Edits to an antibody Fv modelled against a Streptomyces PRC-barrel protein

The target was a PRC-barrel domain containing protein from Streptomyces, possibly one domain of it: MSTDEPATPWQPQIGETVRDTVGKRVGRVVDRTYGRYWLRPLGGGIEWDVPAADLLPVTAADLLSTAVAEANERSSNGAAT

The starting Fv, with its heavy and light chains each numbered sequentially, was: VH: QVQLVQSGAEVKKPGSSVKVSCKASGGTYRLNVFSWVRQAPGQGLEWMGWIDLTDGTTNYAQKFQGRVIITADESSNTAYMELNSLKSEDTAVYYCAKFVFRVRFYSGGVVVREEYIWGQGTMVTVSS VL: DIVLTQTPLSLPVSLGDQASISCRSSQSVDENNENYKIHWYLQKPGQSPKLLIYKVSNLASGVPDRFSGSGSGTDFTLKISRVEAEDLGVYFCSQQDYSDTITFGAGTKLELK

Folding the sequences together gives this model.
Amino acid sequence: MSTDEPATPWQPQIGETVRDTVGKRVGRVVDRTYGRYWLRPLGGGIEWDVPAADLLPVTAADLLSTAVAEANERSSNGAAT
Amino acid sequence: QVQLVQSGAEVKKPGSSVKVSCKASGGTYRLNVFSWVRQAPGQGLEWMGWIDLTDGTTNYAQKFQGRVIITADESSNTAYMELNSLKSEDTAVYYCAKFVFRVRFYSGGVVVREEYIWGQGTMVTVSS
Amino acid sequence: DIVLTQTPLSLPVSLGDQASISCRSSQSVDENNENYKIHWYLQKPGQSPKLLIYKVSNLASGVPDRFSGSGSGTDFTLKISRVEAEDLGVYFCSQQDYSDTITFGAGTKLELK
Repeated sequence: MSTDEPATPWQPQIGETVRDTVGKRVGRVVDRTYGRYWLRPLGGGIEWDVPAADLLPVTAADLLSTAVAEANERSSNGAAT
Repeated sequence: QVQLVQSGAEVKKPGSSVKVSCKASGGTYRLNVFSWVRQAPGQGLEWMGWIDLTDGTTNYAQKFQGRVIITADESSNTAYMELNSLKSEDTAVYYCAKFVFRVRFYSGGVVVREEYIWGQGTMVTVSS
Repeated sequence: DIVLTQTPLSLPVSLGDQASISCRSSQSVDENNENYKIHWYLQKPGQSPKLLIYKVSNLASGVPDRFSGSGSGTDFTLKISRVEAEDLGVYFCSQQDYSDTITFGAGTKLELK
């Protein structure tokens, strides 16, 4: 009968892949400190921090686009040069 | 490379207040948090609180709640710690520190990090 | 507040010895047991503390690889494989919990026999 209870608000979790809506990229959450989340690019590289307000859950399209971009970046940094 | 430079040593009487400053030289990324830690002579380290210079948010250790006021001037990248109602047991070296780990990427794949860093310390002596 | 208990409080060594310092927390410092914010500092006389190891096992920049850190749950260890004169001083562990509250261990003095 009580189907209107509010859902628990989504919060990023350590290990979760999330979307940085301002930086327009996805990353895996590796740390949370001082109200900010540290994200790691899925292909590795330099971590960056994002306020909680700028994070959203990922879509399948986000994951595919990011994986392709990071695979291309690894090829350029490693194999090509 | 960030350096934290603190104001000079102070001698205070019981019941008075002290205000210590800490200026960061060099820029930081968007997350700009300063912690204050004290060390009584021959004793361990005691965290007092931090301030985020970006929005003025503070977090105080429960022991110091109500006696410590941490403020900042973002434009000069300076944090301040004021401790009120001083007692002889407040005699200590007061450090500012940045306990924020940041990673920057520069050309050629070199990673430059802001290390966890400490100021030089400010001796505050409380005596009658 | 989370209490960090360091043992021993004093560790006399000869140069070239291995050294091992323990830091135990009164409760887990990480909700998921995956991201422990346990750090180690060395403080030499008259100096500010200097970071050696962050997040349990990561060497800070410029720290020689004779230093290592390990641990999980509530039990963390710093090891020095061969003590050198520059390693003498007081070692502190620290933690930063979920609420961004920070505490320190009481320190371990590494000193010559």

All structures and effects on binding described here were inferred by computation, and none was observed experimentally.

The first mutant changed heavy Phe101 to Arg in CDR-H3. The phenylalanine had no assignable contacts, because the starting design could not be placed reliably on the target. The calculation favored the edit, and this mutant became the template, the best design so far and the basis for further edits. Arg101 formed salt bridges with target Asp31 and Glu47 and lay against target Trp38. A long, positive side chain probably suited this patch of acids beside an aromatic ring.

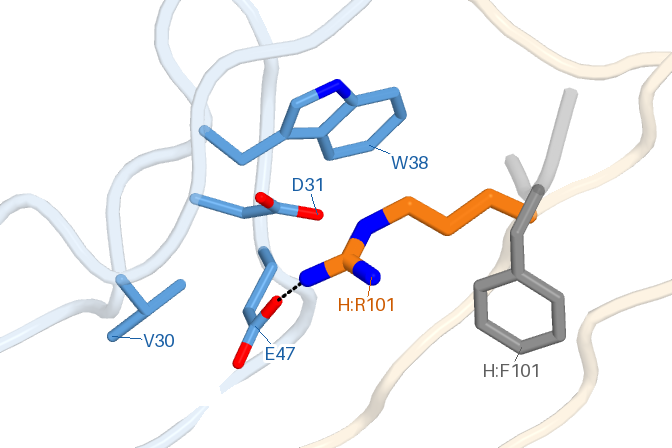
Heavy Phe101 to Arg near target Asp31, Trp38 and Glu47, with the old side chain gray, the new one orange and target residues blue. Here and below, any dashes link polar atoms that lie close in one sampled model; the description keeps to bonds found in a majority of the models.

The next mutant combined heavy Leu31 to Arg in CDR-H1 with light Thr101 to Arg in CDR-L3. The leucine had rested on target Arg36 and Trp38, while the threonine made no lasting contact. The pair was predicted to be tolerated, without gain, and the template was kept. Heavy Arg31 formed a salt bridge with target Asp49 but sat close to target Arg36, so attraction and repulsion may have cancelled. Light Arg101 did not engage the target.

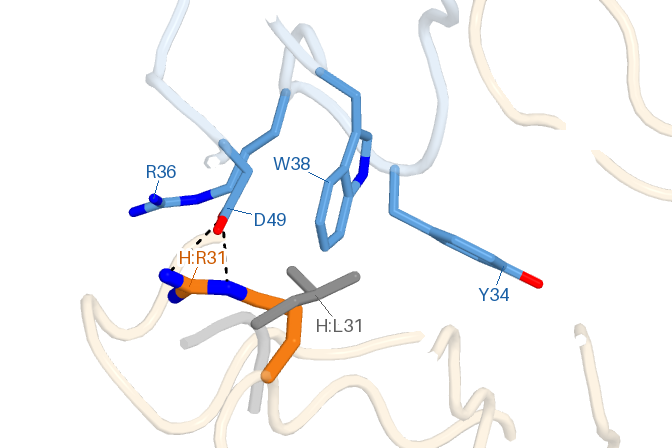
Heavy Leu31 to Arg near target Arg36, Trp38 and Asp49.

In CDR-L1, light Asn32 was changed to Ser and light Asn35 to Phe. Neither asparagine had touched the target consistently. The calculation was indifferent, and the template stood. Although light Asn33 now met target Ile14, neither new side chain found a partner, which probably explained the lack of effect.

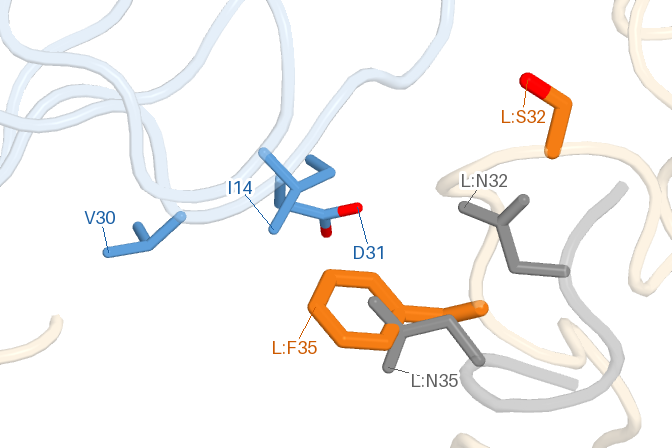
Light Asn32 to Ser and Asn35 to Phe near target Ile14, Val30 and Asp31.

Heavy Ser35 to Leu, Val103 to Met and Arg104 to Trp were tested together with light Asp100 to Glu. Heavy Ser35 had grazed target Tyr34, Val103 had made a backbone hydrogen bond with target Glu47, and Arg104 had lain on target Ile46. Light Asp100 had formed a salt bridge with target Arg32 and hydrogen bonds to the backbone of target Tyr34 and Gly35. This mutant was disfavored and dropped. Light Glu100 preserved those contacts, and heavy Leu35 remained marginal. In CDR-H3, Met103 moved onto target Ile46, Trp104 lost contact, and the backbone bonds to target Glu47 and Gly45 disappeared. Disturbance of this loop was a plausible cause, though no edit was isolated.

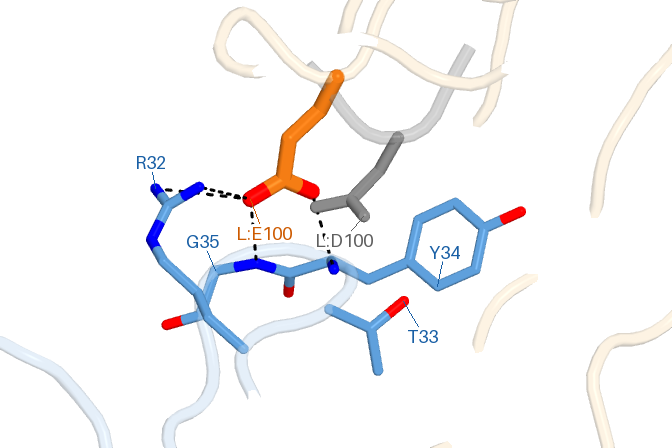
Light Asp100 to Glu near target Arg32, Tyr34 and Gly35.

Another CDR-H3 mutant carried heavy Arg102 to Ile and Val103 to Tyr, replacing residues that had leaned on target Ile46 and Glu47, respectively. Both edits together were predicted to be tolerated but were not retained. The pose shifted, Ile102 left the interface, and Tyr103 and heavy Phe105 settled against target Ile46. This new packing may have offset the loss of backbone bonds to target Gly45 and Glu47.

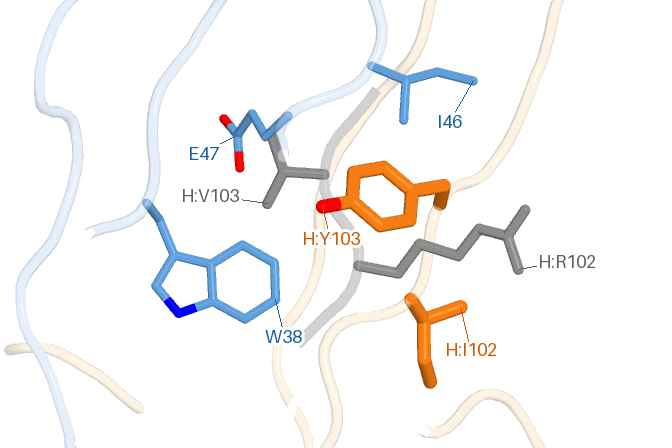
Heavy Arg102 to Ile and Val103 to Tyr near target Trp38, Ile46 and Glu47, with the old binder laid onto the new pose.

Heavy Leu31 to Arg was then combined with heavy Val33 to Ala, heavy Phe105 to Asp and light Gln96 to Leu. Leu31 had touched target Arg36 and Trp38, and Phe105 target Arg40 and Gly45. Val33 and Gln96 had both flanked target Tyr34, with the glutamine also hydrogen bonding to target Thr33. The combination was predicted to be severely damaging and was discarded. No reliable pose remained. Since heavy Arg31 had been tolerated earlier, suspicion fell on the other edits, two of which altered the surroundings of target Tyr34.

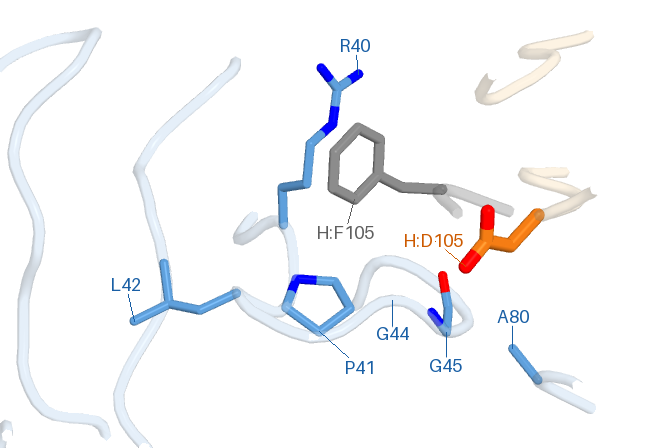
Heavy Phe105 to Asp near target Arg40, Gly44 and Gly45, with the mutant laid onto the template's pose.

Heavy Phe99 to His in CDR-H3 was paired with light Gln96 to Gly in CDR-L3. Both original residues had pressed against target Tyr34, and Gln96 had supplied the hydrogen bond to target Thr33. The calculation strongly disfavored this mutant, leaving the template in place. The complex could no longer be modelled with confidence. A more polar ring and a missing side chain probably left target Tyr34 poorly enclosed, although their effects could not be separated.

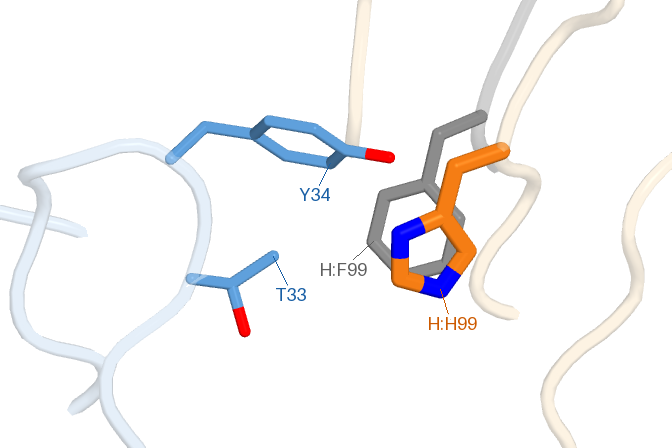
Heavy Phe99 to His near target Thr33 and Tyr34.

Heavy Phe105 to Asp was next examined alone. The phenylalanine had packed against target Arg40 and shared a backbone hydrogen bond with target Gly45. The edit was predicted to be neutral and was not carried forward. Asp105 made no stable contact, and heavy Val103 lost its backbone bond to target Glu47. These contacts therefore seemed dispensable, and this edit alone could not explain the earlier loss of the pose.

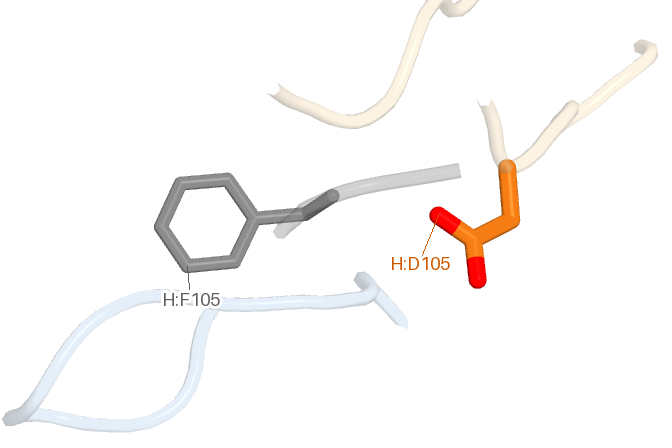
Heavy Phe105 to Asp, with the old binder laid onto the new pose and no target residue near enough to draw.

The following mutant changed heavy Asp52 to Trp in CDR-H2 and heavy Tyr116 to Ser in CDR-H3. The aspartate had formed a salt bridge with target Arg36, and the tyrosine a hydrogen bond with target Tyr34. These edits were predicted to be damaging and were rejected. Trp52 lay against both target residues and bonded to the Tyr34 backbone, whereas Ser116 made no contact. The pose shifted and CDR-H3 lost its backbone bonds to target Gly45 and Glu47, perhaps because the bulky indole displaced the binder.

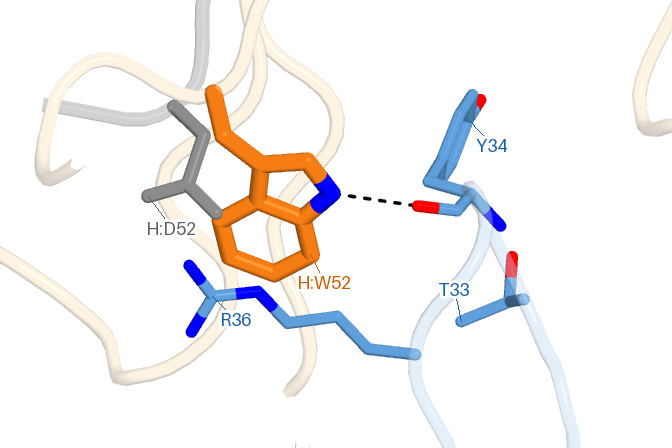
Heavy Asp52 to Trp near target Thr33, Tyr34 and Arg36.

Heavy Arg102 to Leu was tested with light Asp100 to Asn. The arginine had touched target Ile46, while the aspartate had paired with target Arg32 and bonded to the backbone of target Tyr34 and Gly35. The pair was heavily disfavored by the calculation and set aside. No dependable pose was found. Isoleucine had been tolerated at heavy position 102, and glutamate had preserved the contacts at light position 100, so loss of the negative charge was the likelier cause.

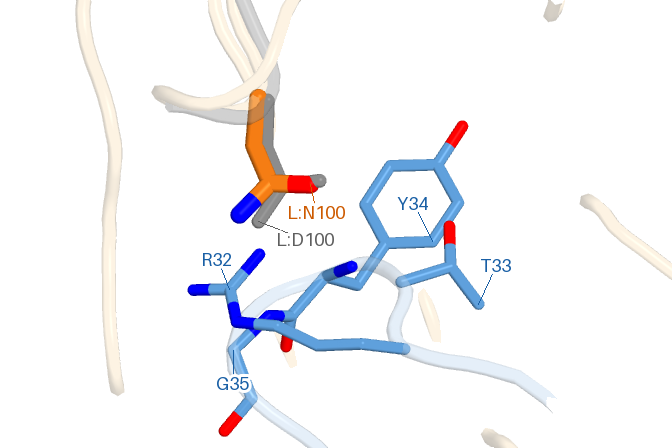
Light Asp100 to Asn near target Arg32, Tyr34 and Gly35, with the mutant laid onto the template's pose.

Heavy Val103 to Ser was combined with light Lys37 to His in CDR-L1. The valine had contacted target Glu47, and the lysine had formed a salt bridge with target Asp31 and a hydrogen bond to the backbone of target Arg32. This mutant was predicted to be advantageous and became the template. Ser103 bonded to the Glu47 backbone, and His37 hydrogen bonded to both of the lysine's partners. Heavy Phe99 gained packing on target Thr33, while heavy Phe105 let go of target Arg40 and Gly45. Compact polar side chains may have fitted more closely, but the contacts did not clearly explain the gain.

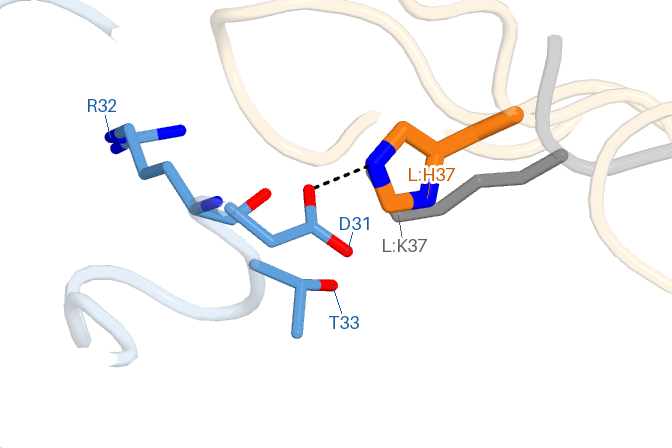
Light Lys37 to His near target Asp31, Arg32 and Thr33.

Heavy Phe99, now resting on target Thr33 and Tyr34, was changed to Met. The calculation showed no preference, so phenylalanine stayed. Met99 only brushed these residues, but heavy Phe105 regained its backbone bond to target Gly45, which may have compensated. An aromatic ring was apparently not essential here.

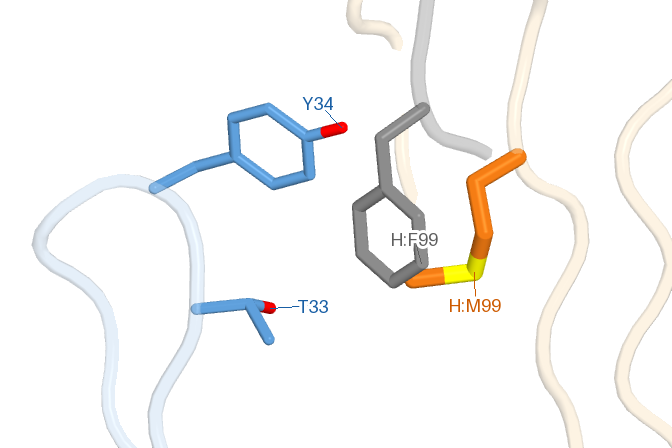
Heavy Phe99 to Met near target Thr33 and Tyr34.

Further along CDR-H3, heavy Val112 was changed to Ser and heavy Glu114 to Tyr. The valine had scarcely reached target Glu47, and the glutamate had sat near the similarly charged target Asp31. The calculation favored the pair, which gave the new template. Ser112 hydrogen bonded to Glu47, Tyr114 bonded to and packed against Asp31, and light Lys55 also packed against Asp31. Replacing a repulsive acid with a hydrogen bond donor probably helped.

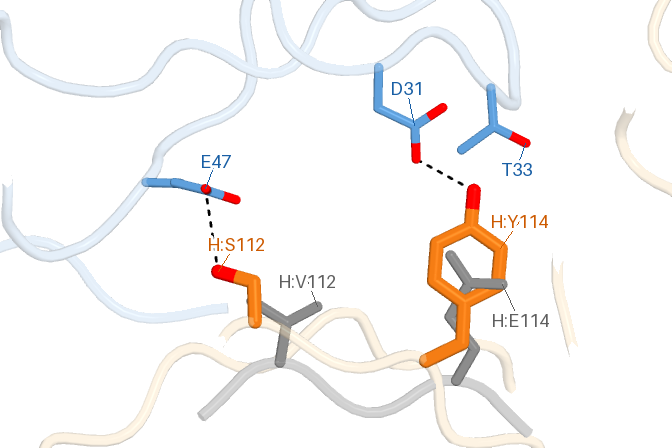
Heavy Val112 to Ser and Glu114 to Tyr near target Asp31, Thr33 and Glu47.

Heavy Leu31 to Arg was tried again, with heavy Asp52 to Asn, heavy Thr54 to Ile and light Glu34 to Gly. Leu31 had lain on target Tyr34, Arg36 and Trp38. In this template, heavy Asp52 and Thr54 only skirted target Arg36, and light Glu34 had no regular partner. The set was predicted to be advantageous and was adopted as the template. Heavy Arg31 again paired with target Asp49 despite the nearby Arg36. In CDR-H2, Asn52 bonded to the backbone of target Tyr34, Ile54 packed on target Arg36, and the unedited Asp55 gained a salt bridge to that arginine. Light Gly34 made no contact. The better fit of CDR-H2 may have contributed, but no single edit could be credited.

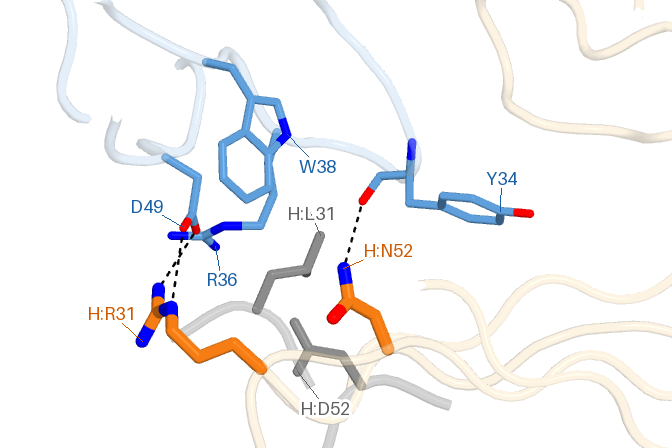
Heavy Leu31 to Arg and Asp52 to Asn near target Tyr34, Arg36, Trp38 and Asp49.

Heavy Ser112, which hydrogen bonded to target Glu47, was changed to Gly. The edit was predicted to be tolerated, and the template was unchanged. Gly112 made only glancing contact with target Arg40 and Glu47. The serine's bond thus seemed to matter little, suggesting that heavy Tyr114 had supplied more of the earlier gain.

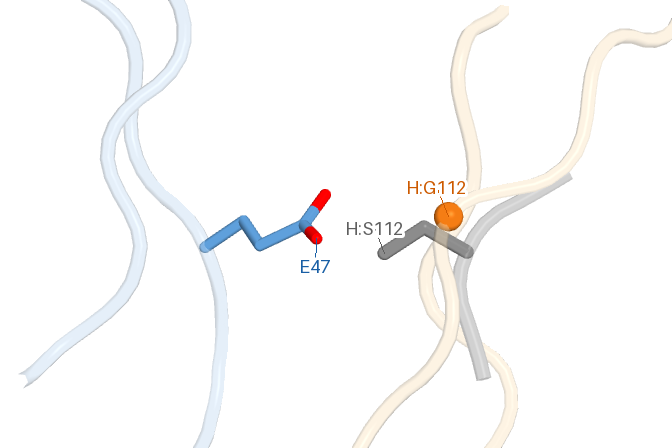
Heavy Ser112 to Gly near target Glu47.

Heavy Ser112 to Arg was paired with heavy Tyr116 to Glu, replacing residues that had hydrogen bonded to target Glu47 and Tyr34, respectively. The calculation neither favored nor disfavored this mutant, and it was not kept. Arg112 formed a salt bridge with Glu47 and bonded to the backbone of target Gly45, but approached the positive target Arg40. Glu116 made no contact, and heavy Tyr114 lost its bond to target Asp31. Gains and losses probably balanced.

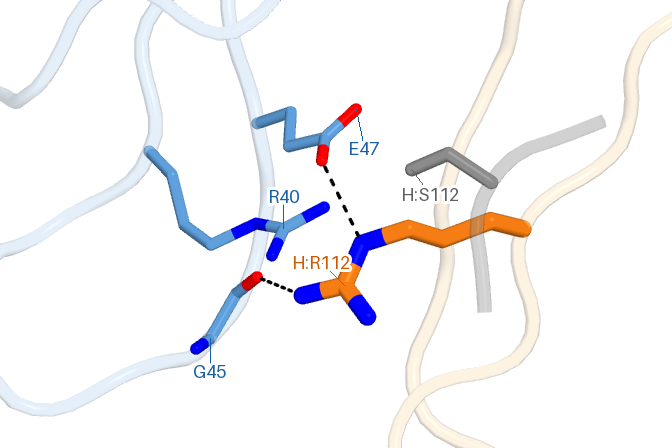
Heavy Ser112 to Arg near target Arg40, Gly45 and Glu47.

The best design carried heavy Arg31, Asn52, Ile54, Arg101, Ser103, Ser112 and Tyr114 with light Gly34 and His37. It had a confidently modelled interface and was very strongly favored over the start. Its sequence was: VH: QVQLVQSGAEVKKPGSSVKVSCKASGGTYRRNVFSWVRQAPGQGLEWMGWINLIDGTTNYAQKFQGRVIITADESSNTAYMELNSLKSEDTAVYYCAKFVRRSRFYSGGVVSRYEYIWGQGTMVTVSS VL: DIVLTQTPLSLPVSLGDQASISCRSSQSVDENNGNYHIHWYLQKPGQSPKLLIYKVSNLASGVPDRFSGSGSGTDFTLKISRVEAEDLGVYFCSQQDYSDTITFGAGTKLELK

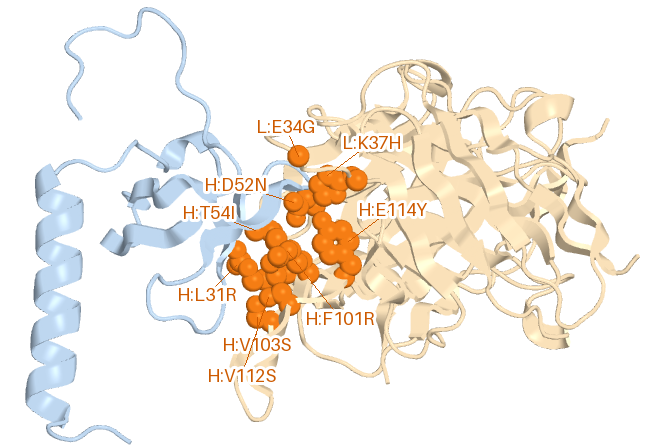
The whole final complex, with the target pale blue, the binder pale orange and side chains that differ from the start as orange spheres.

Overall, the predictions favored a binder that gripped the target from Asp31 to Arg36. Target Asp31 and Glu47 called for a long cation at heavy position 101, the only edit shown to be advantageous alone, and a donor such as tyrosine instead of an acid at heavy 114. Target Arg32 was best met by a carboxylate at light 100. Target Tyr34 was enclosed by hydrophobic heavy Val33, Trp50 and Phe99, where methionine also served, and by light Gln96, which also bonded to target Thr33. Around target Arg36, the favored arrangement was asparagine, isoleucine and aspartate at heavy 52, 54 and 55. Heavy 105 and 112 were permissive.

The predictions argued against neutralizing light Asp100, replacing light Gln96 with residues lacking its amide, or putting bulky side chains at heavy 52 or at heavy 103 and 104 together, although each warning came from combined edits. Salt bridges added beside a target arginine brought no clear predicted gain.